User: Here is the target, a DUF72 domain-containing protein from Pseudonocardiaceae: MIRIGTSGWKYPEWRGGFYPKGLVQRRELEFLAGHVNTVEINGTFYSLRTPENYRSWAAQVPADFVFAVKGTREVTHVRRLREVEEPLKKFFDSGVRELGERLGPVLWQLPDRTVFDPGVVAEFLALLDPAVRHAFEVRHESFRDEKFYELAREHNVAVVYSEGKWPLFDVTTADFHYIRLHGAEELYISGYGDEALRGWAARVEQLAAEGDVFVYFDNTMHGRAPGDAMALAELVRERG

And here is the starting design, a 78-residue minibinder: MKDRVMDEVEVALTAPDENYEIAFGHVEEFFKKNKISKSEVREALEELKKELGTKMKKIARRKKRLFKQAMKNAKESQ

Computed backbone of the complex, before any changes:
């Protein structure tokens, strides 16, 4: 299964362009879900949401739509994976599982400069509920370490393929793949050209032979992400 | 500590508009807890400018007032 979408959906830069003039903001998710088959919820990183929020999001999208959910900064940025049993419980109890069949991977993004500590990572991964898919976005070169890959494989946790300014981790550690695309030249801003998107279509098709593939465009600040997501999805359909 | 300051500042710079007030509240909390100085924040912003593209530098300038307010609020809570 291939899922291609954006990180988030509420961006002023998309209004009057991707979102038609006059589209009320409360209908933006519904509109986006008519054009892509997945979205990464990113507001959940900044503050916990409620069960009602998750139910509302699930009601606004088709039955076969999937949400990735960005994990709370309390776990990754405040606690830095240490003593996180309570924050993990609070995060999931806030309503994440209310997405039901639409619940996709939960993304745990580490700060750019967090160094790999095998004991800390091992303890964190052991706390994760295996009934939910988890993706781990690491950004420091110290994670280029076979021990890290082994820990991720033990827990079926995907190491995120994160295109951007960070060290690239191109490894398979789970029965699914999680890709984040931050812009070809300027982080969070630039779009992808036809050649770059064709390269990604071939890569996504290759990975899909090995497991489910989730792709999220995070070049959202100048409105390029939804167009790139739709173009990549079309290219993937053309190959298939 | 410098690395932590850079990480926190970058998260706030890249926050979507709908979350930027929350993100800067988190930055303020971090500055207060760790007694981060004005010079430490200034150094972090200068280092991040080297890593960021031209358009992100403009966004950083636009958000400069928010960083100044966060530093002021953190200092006053002493």
């Amino acid at each position: 299964m291939i899922r291609i979408g954006t990180s988030g959906w509420k961006y002023p830069e998309w209004r009057g362009g991707f979102y038609p003039k006059g589209l009320v903001q409360r209908r933006e998710l519904e509109f986006l879900a008519g054009h892509v088959n997945t979205v990464e919820i990113n507001g959940t990183f900044y503050s916990l949401r409620t069960p009602e929020n998750y139910r509302s999001w699930a009601a606004q999208v088709p039955a076969d739509f999937v949400f990735a959910v960005k994990g709370t900064r309390e776990v990754t940025h405040v606690r830095r994976l240490r003593e996180v049993e309570e924050p993990l419980k609070k995060f999931f109890d806030s309503g994440v599982r209310e997405l039901g069949e639409r619940l996709g991977p939960v993304l745990w993004q580490l700060p750019d400069r967090t160094v790999f500590d095998p004991g800390v990572v091992a303890e964190f991964l052991a706390l994760l509920d295996p009934a939910v898919r988890h993706a781990f976005e690491v950004r420091h070169e110290s994670f280029r370490d076979e021990k890290f890959y082994e820990l991720a494989r033990e827990h079926n946790v995907a190491v995120v393929y994160s295109e951007g300014k960070w060290p690239l981790f191109d490894v398979t550690t789970a029965d699914f793949h999680y890709i984040r695309l931050h812009g070809a030249e300027e982080l969070y801003i630039s779009g992808y050209g036809d050649e770059a998107l064709r390269g990604w279509a071939a890569r996504v098709e290759q990975l899909a032979a090995e497991g489910d593939v989730f792709v999220y465009f995070d070049n959202t600040m100048h409105g390029r992400a939804p167009g790139d997501a739709m173009a990549l999805a079309e290219l993937v359909r053309e190959r298939g | 500590m410098k690395d932590r300051v850079m990480d926190e500042v970058e998260v706030a710079l890249t926050a979507p508009d709908e979350n930027y007030e929350i993100a800067f509240g988190h930055v303020e909390e971090f500055f207060k807890k760790n007694k981060i100085s004005k010079s430490e924040v200034r150094e972090a912003l200068e280092e991040l400018k080297k890593e960021l593209g031209t358009k992100m530098k403009k966004i950083a300038r636009r958000k400069k007032r928010l960083f100044k307010q966060a530093m002021k609020n953190a200092k006053e809570s002493q």

Where do they meet?

Model: The binder's first helix lies along a basic stretch of the target that includes Arg73, Arg80, Arg113 and Lys165. The next loop and second helix gather around target Tyr46, while a later loop reaches target Glu186, Ile189 and Met221. All structures and outcomes here are computed predictions, not laboratory measurements.

User: With that design as the baseline, what happens with tyrosine in place of Pro16 and lysine in place of Glu51?

Model: Pro16 rests against target Tyr11 and Tyr46, and Glu51 forms salt bridges with target Arg113 and Lys165. The variant ranks lower. Tyr16 hydrogen-bonds to target Glu13 but leaves Tyr46. Lys51 pairs with target Asp112 yet faces the positive Arg113, so either edit could be responsible.

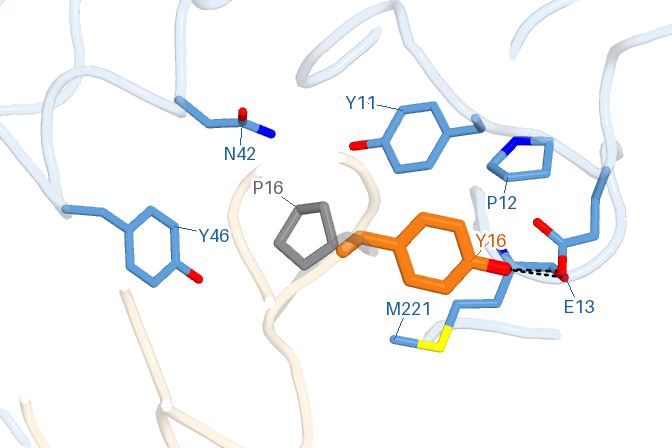
Tyrosine in place of Pro16 near target Tyr11, Glu13 and Tyr46, with the old side chain gray, the new one orange and target residues blue. Dashes in these pictures mark polar contacts in a single prediction; the text follows the consensus of the predictions, so the two can differ.

User: What about methionine in place of Ala15 and leucine in place of Ile22?

Model: Both original residues sit against target Tyr46. This variant ranks far lower. The replacements still touch that ring, but binder Pro16 loses it, suggesting that the packing there is sensitive to size and shape.

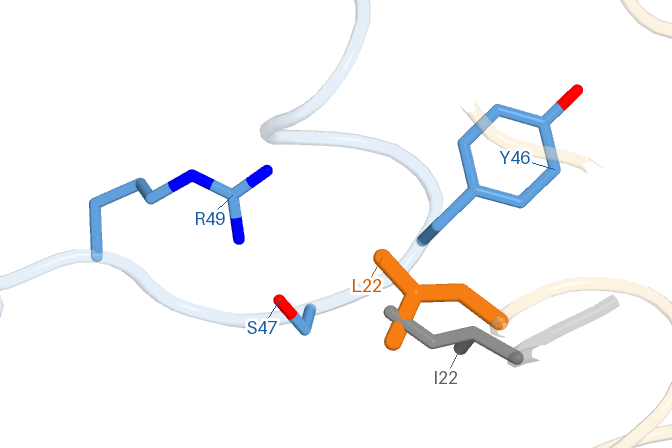
Leucine in place of Ile22, with target Tyr46, Ser47 and Arg49.

User: And arginine in place of Asp7, with aspartate in place of Glu10?

Model: In the first helix, Asp7 pairs with target Arg80 and Arg113, and Glu10 with Arg113 and Lys165. The result ranks far lower, with no reliable placement of the binder. Arginine probably meets repulsion, and the shorter aspartate may not reach its partners.

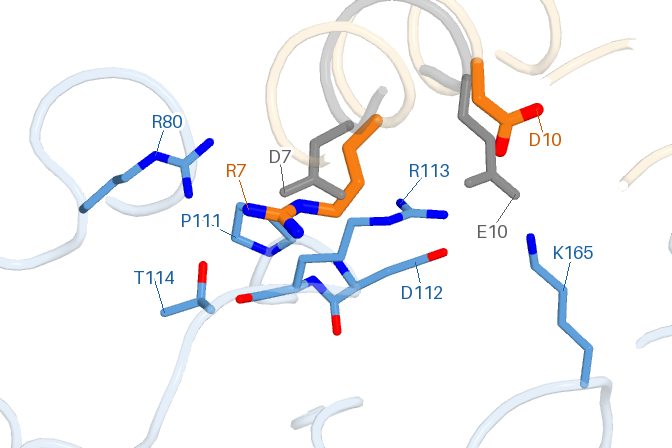
Arginine in place of Asp7 and aspartate in place of Glu10, overlaid on the earlier pose near target Arg80, Arg113 and Lys165.

User: How about histidine in place of Arg4 and aspartate in place of Lys55?

Model: Arg4 lies against target Arg80 despite their matching charges. Lys55 touches target Glu186, Ile189 and His222, and its backbone hydrogen-bonds to Glu186. The ranking is about the same, so the baseline stays. The contacts persist, and the repulsion removed at Arg80 may be offset by a new one between Asp55 and Glu186.

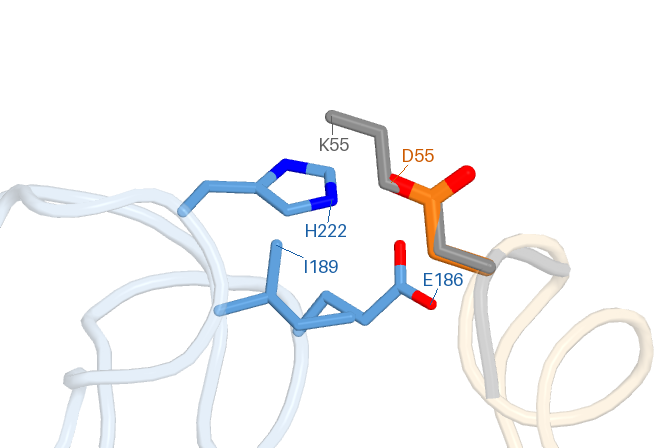
Aspartate in place of Lys55, with target Glu186, Ile189 and His222.

User: Suppose tyrosine goes in place of both Arg4 and Phe67?

Model: Arg4 leans on target Arg80, while Phe67, in the fourth helix, has no lasting target contact. Together the edits rank lower. Tyr4 still meets Arg80 and Tyr67 stays off the interface. Binder Lys55 loses its backbone hydrogen bond and some packing, though the link to either edit is unclear.

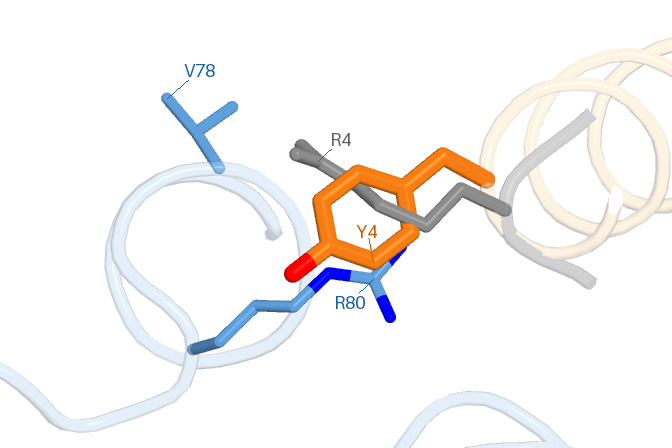
Tyrosine in place of Arg4, with target Val78 and Arg80.

User: What does tryptophan in place of Glu8 do, alongside methionine in place of Glu10?

Model: Glu8 forms a salt bridge with target Arg73, and Glu10 with Arg113 and Lys165. The variant ranks far lower. Trp8 lies against target Arg73, His77 and Val78, while Met10 finds no regular partner. The added packing apparently cannot make up for the lost charge pairs.

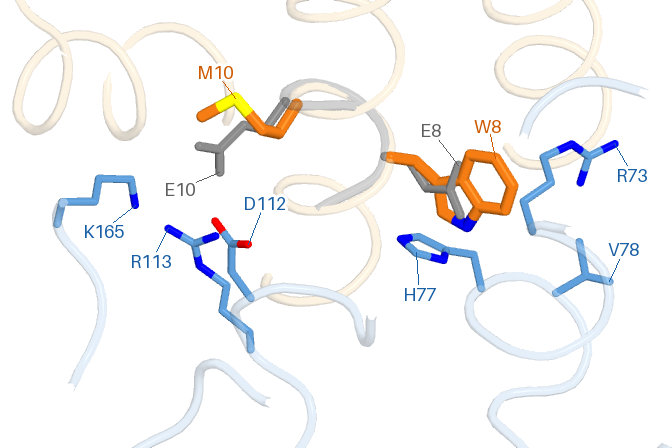
Tryptophan in place of Glu8 and methionine in place of Glu10, near target Arg73, His77, Arg113 and Lys165.

User: And asparagine in place of Met56, with proline in place of Lys57?

Model: Met56, in a loop, touches target Ile189 and Met221. Lys57 starts the fourth helix and makes no consistent target contact. This pair ranks higher and becomes the baseline. Asn56 keeps only Ile189, and Pro57 stays clear of the target. Binder Asn19 gains a hydrogen bond to target Arg49, and binder Lys58 a salt bridge to Glu13, although binder His26 and Lys55 each lose a hydrogen bond. Asparagine followed by proline often suits the start of a helix, so the pair may steady this region.

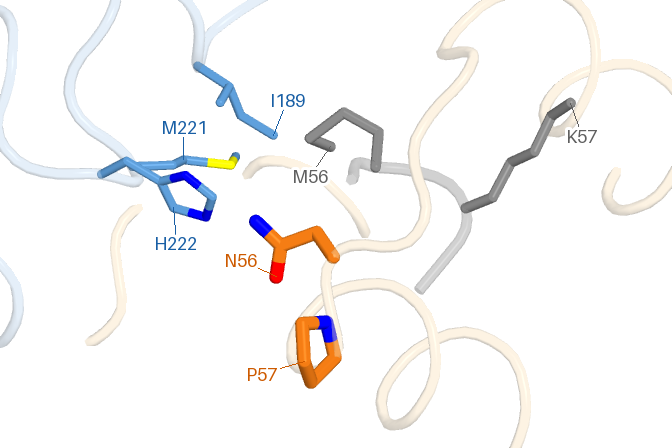
Asparagine in place of Met56 and proline in place of Lys57, with the old binder overlaid on the new pose near target Ile189, Met221 and His222.

User: What about alanine in place of Asp3 and lysine in place of Glu18?

Model: Asp3 touches target Arg113, and Glu18, in the second helix, touches target Lys10. Against the new baseline, the variant ranks lower. Both contacts survive, but Lys18 brings positive charge near target Arg49, and binder Asp7 loses its bridge to Arg80. Losing acids probably suits this basic surface poorly.

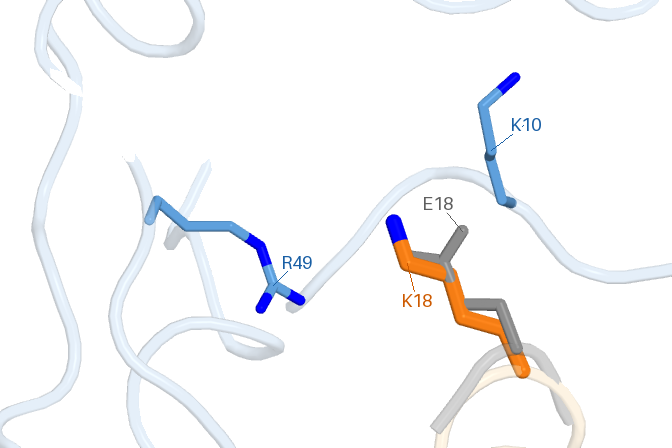
Lysine in place of Glu18, with target Lys10 and Arg49.

User: How does lysine in place of Glu28 fare, with phenylalanine in place of Gln69?

Model: These positions, in the second and fourth helices, have no sustained contact with the target. The variant ranks higher, and both edits join the baseline. Neither new residue engages the target, and binder Glu51 merely loses some packing against target Lys165. The contacts do not explain the gain, which might arise within the binder's own fold.

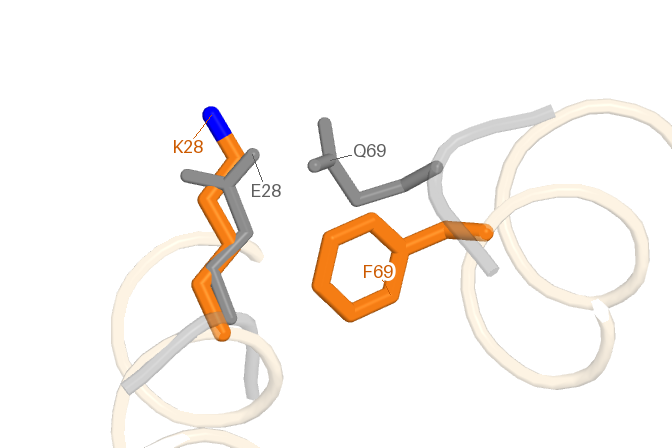
Lysine in place of Glu28 and phenylalanine in place of Gln69, with no target residue near enough to draw.

User: And leucine in place of Ala15, with isoleucine in place of Asn19?

Model: Both original residues touch target Tyr46, and Asn19 also hydrogen-bonds to Arg49. The variant ranks far lower, and its position on the target is uncertain. As with methionine, a larger residue at 15 may crowd the site, though isoleucine also cannot make that hydrogen bond.

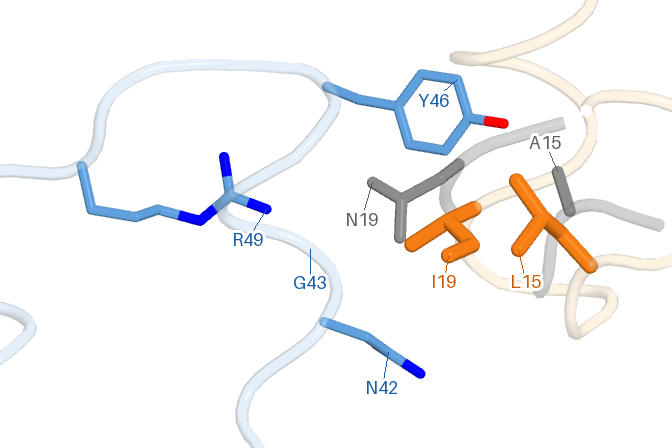
Leucine in place of Ala15 and isoleucine in place of Asn19, near target Tyr46 and Arg49.

User: What follows from valine in place of His26 and leucine in place of Ile59?

Model: In the current baseline, His26 touches target Tyr46 and Arg73, hydrogen-bonding to the tyrosine's backbone and to the arginine. Ile59 rests on target Met221. These edits rank lower. Val26 keeps only its packing against Arg73, and Leu59 just grazes target Ile189, so lost hydrogen bonds and looser packing could both contribute.

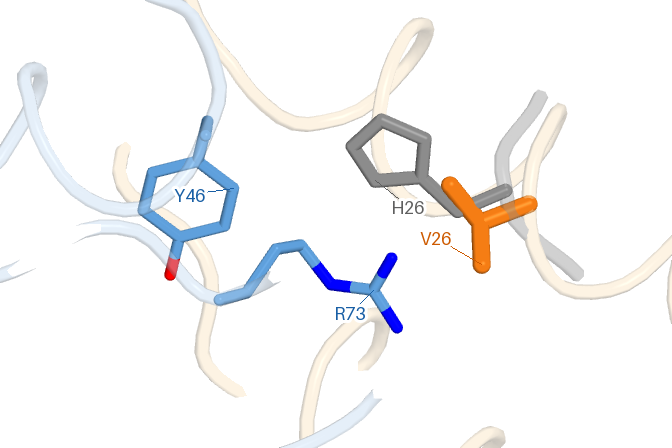
Valine in place of His26, with target Tyr46 and Arg73.

User: What about phenylalanine in place of His26, with lysine in place of Glu8?

Model: Both original residues engage target Arg73, His26 through a hydrogen bond and Glu8 through a salt bridge. The combination ranks lower. Phe26 touches target Tyr46 and Arg73 without hydrogen-bonding, and Lys8 puts like charges together. The binder also loses links to target Arg80 and Arg49. Arg73 seems to favor polar partners that complement its charge.

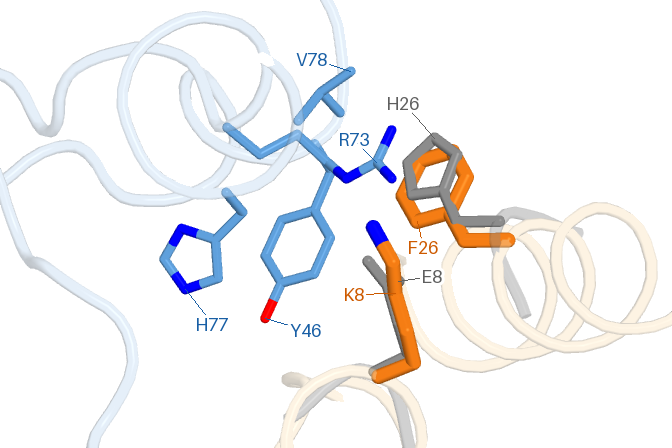
Phenylalanine in place of His26 and lysine in place of Glu8, near target Tyr46 and Arg73.

User: And asparagine in place of Arg4, with tyrosine in place of Pro16?

Model: Arg4 still adjoins target Arg80, and Pro16 lies against Tyr11 and Tyr46. The variant ranks lower, despite new hydrogen bonds from Asn4 to target Arg80 and from Tyr16 to Arg180 and Tyr46. Tyr16 leaves Tyr11, and binder Ile59 loses target Met221. Both variants with Tyr16 give up one of proline's aromatic partners, hinting that the compact, rigid ring fits better.

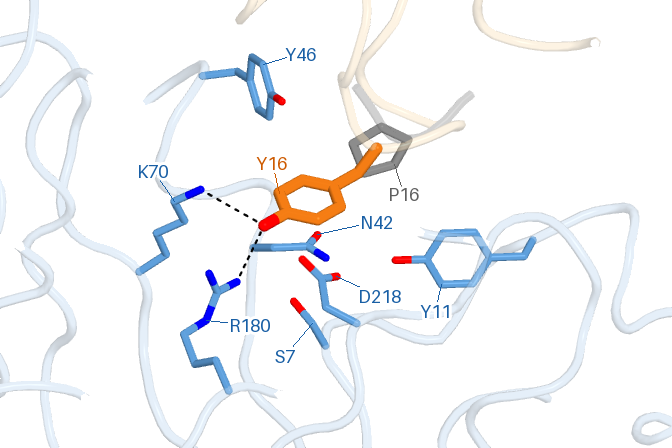
Tyrosine in place of Pro16, with target Tyr11, Asn42, Tyr46 and Arg180.

User: How about glutamine in place of Asn19 and alanine in place of Gly53?

Model: Asn19 contacts target Tyr46 and hydrogen-bonds to Arg49, while Gly53, in a loop, only brushes target Glu186. The ranking is essentially unchanged, and the baseline stays. Gln19 lies against target Gly43 and Tyr46, and Ala53 has no stable contact. The Arg49 bond therefore looks dispensable.

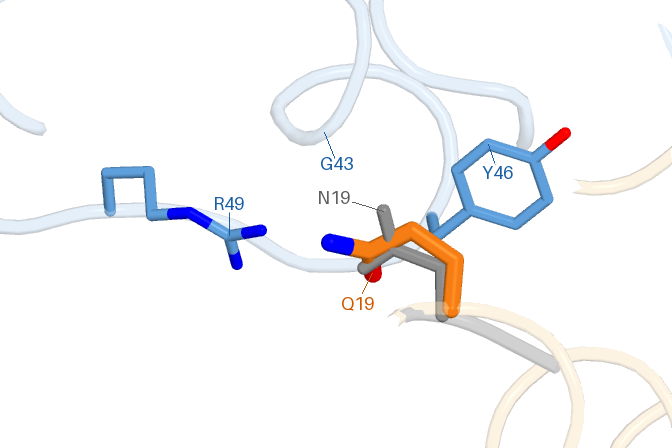
Glutamine in place of Asn19, with target Gly43, Tyr46 and Arg49.

User: What happens with glycine in place of Asp7 and methionine in place of Asp17?

Model: Asp7 bridges target Arg80 and Arg113 and touches Pro111. Asp17 touches target Pro12, near the similarly charged Glu13. This variant ranks far lower, and the binder shifts on the target. Gly7 only skims target His77 and Val78, Met17 has no steady partner, and binder Glu10 loses its bridge to Lys165. Glycine probably removes an anchor and may loosen the helix too.

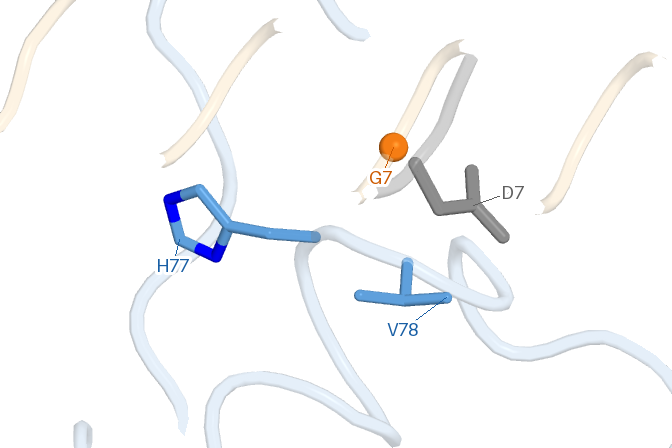
Glycine in place of Asp7, with the old binder overlaid on the new pose near target His77 and Val78.

User: Which design comes out best overall?

Model: The one carrying Lys28, Asn56, Pro57 and Phe69. It ranks far higher than the start, with a confidently predicted interface: MKDRVMDEVEVALTAPDENYEIAFGHVKEFFKKNKISKSEVREALEELKKELGTKNPKIARRKKRLFKFAMKNAKESQ

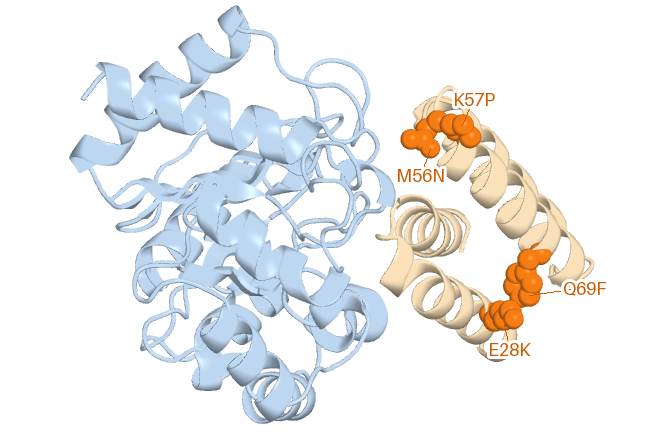
The final complex, with the target pale blue, the binder pale orange and side chains that differ from the start as orange spheres.

User: So what does this target want from a binder?

Model: The edits come in pairs, so individual roles are inferred. The predictions favor acids at binder positions 7, 8, 10 and 51, facing target Arg73, Arg80, Arg113 and Lys165, with Asp7 and Glu10 looking most important. Around target Tyr46, they favor a small Ala15, a compact Pro16, Ile22, an amide at 19 and a hydrogen-bonding His26. They also favor Asn56 with Pro57 at the start of the fourth helix, Ile59 against target Met221, and Lys28 with Phe69 away from the interface.

The changes to avoid are removing or reversing negative charges along the basic stretch, adding bulk at 15 or 16, and giving up the polar ring at 26.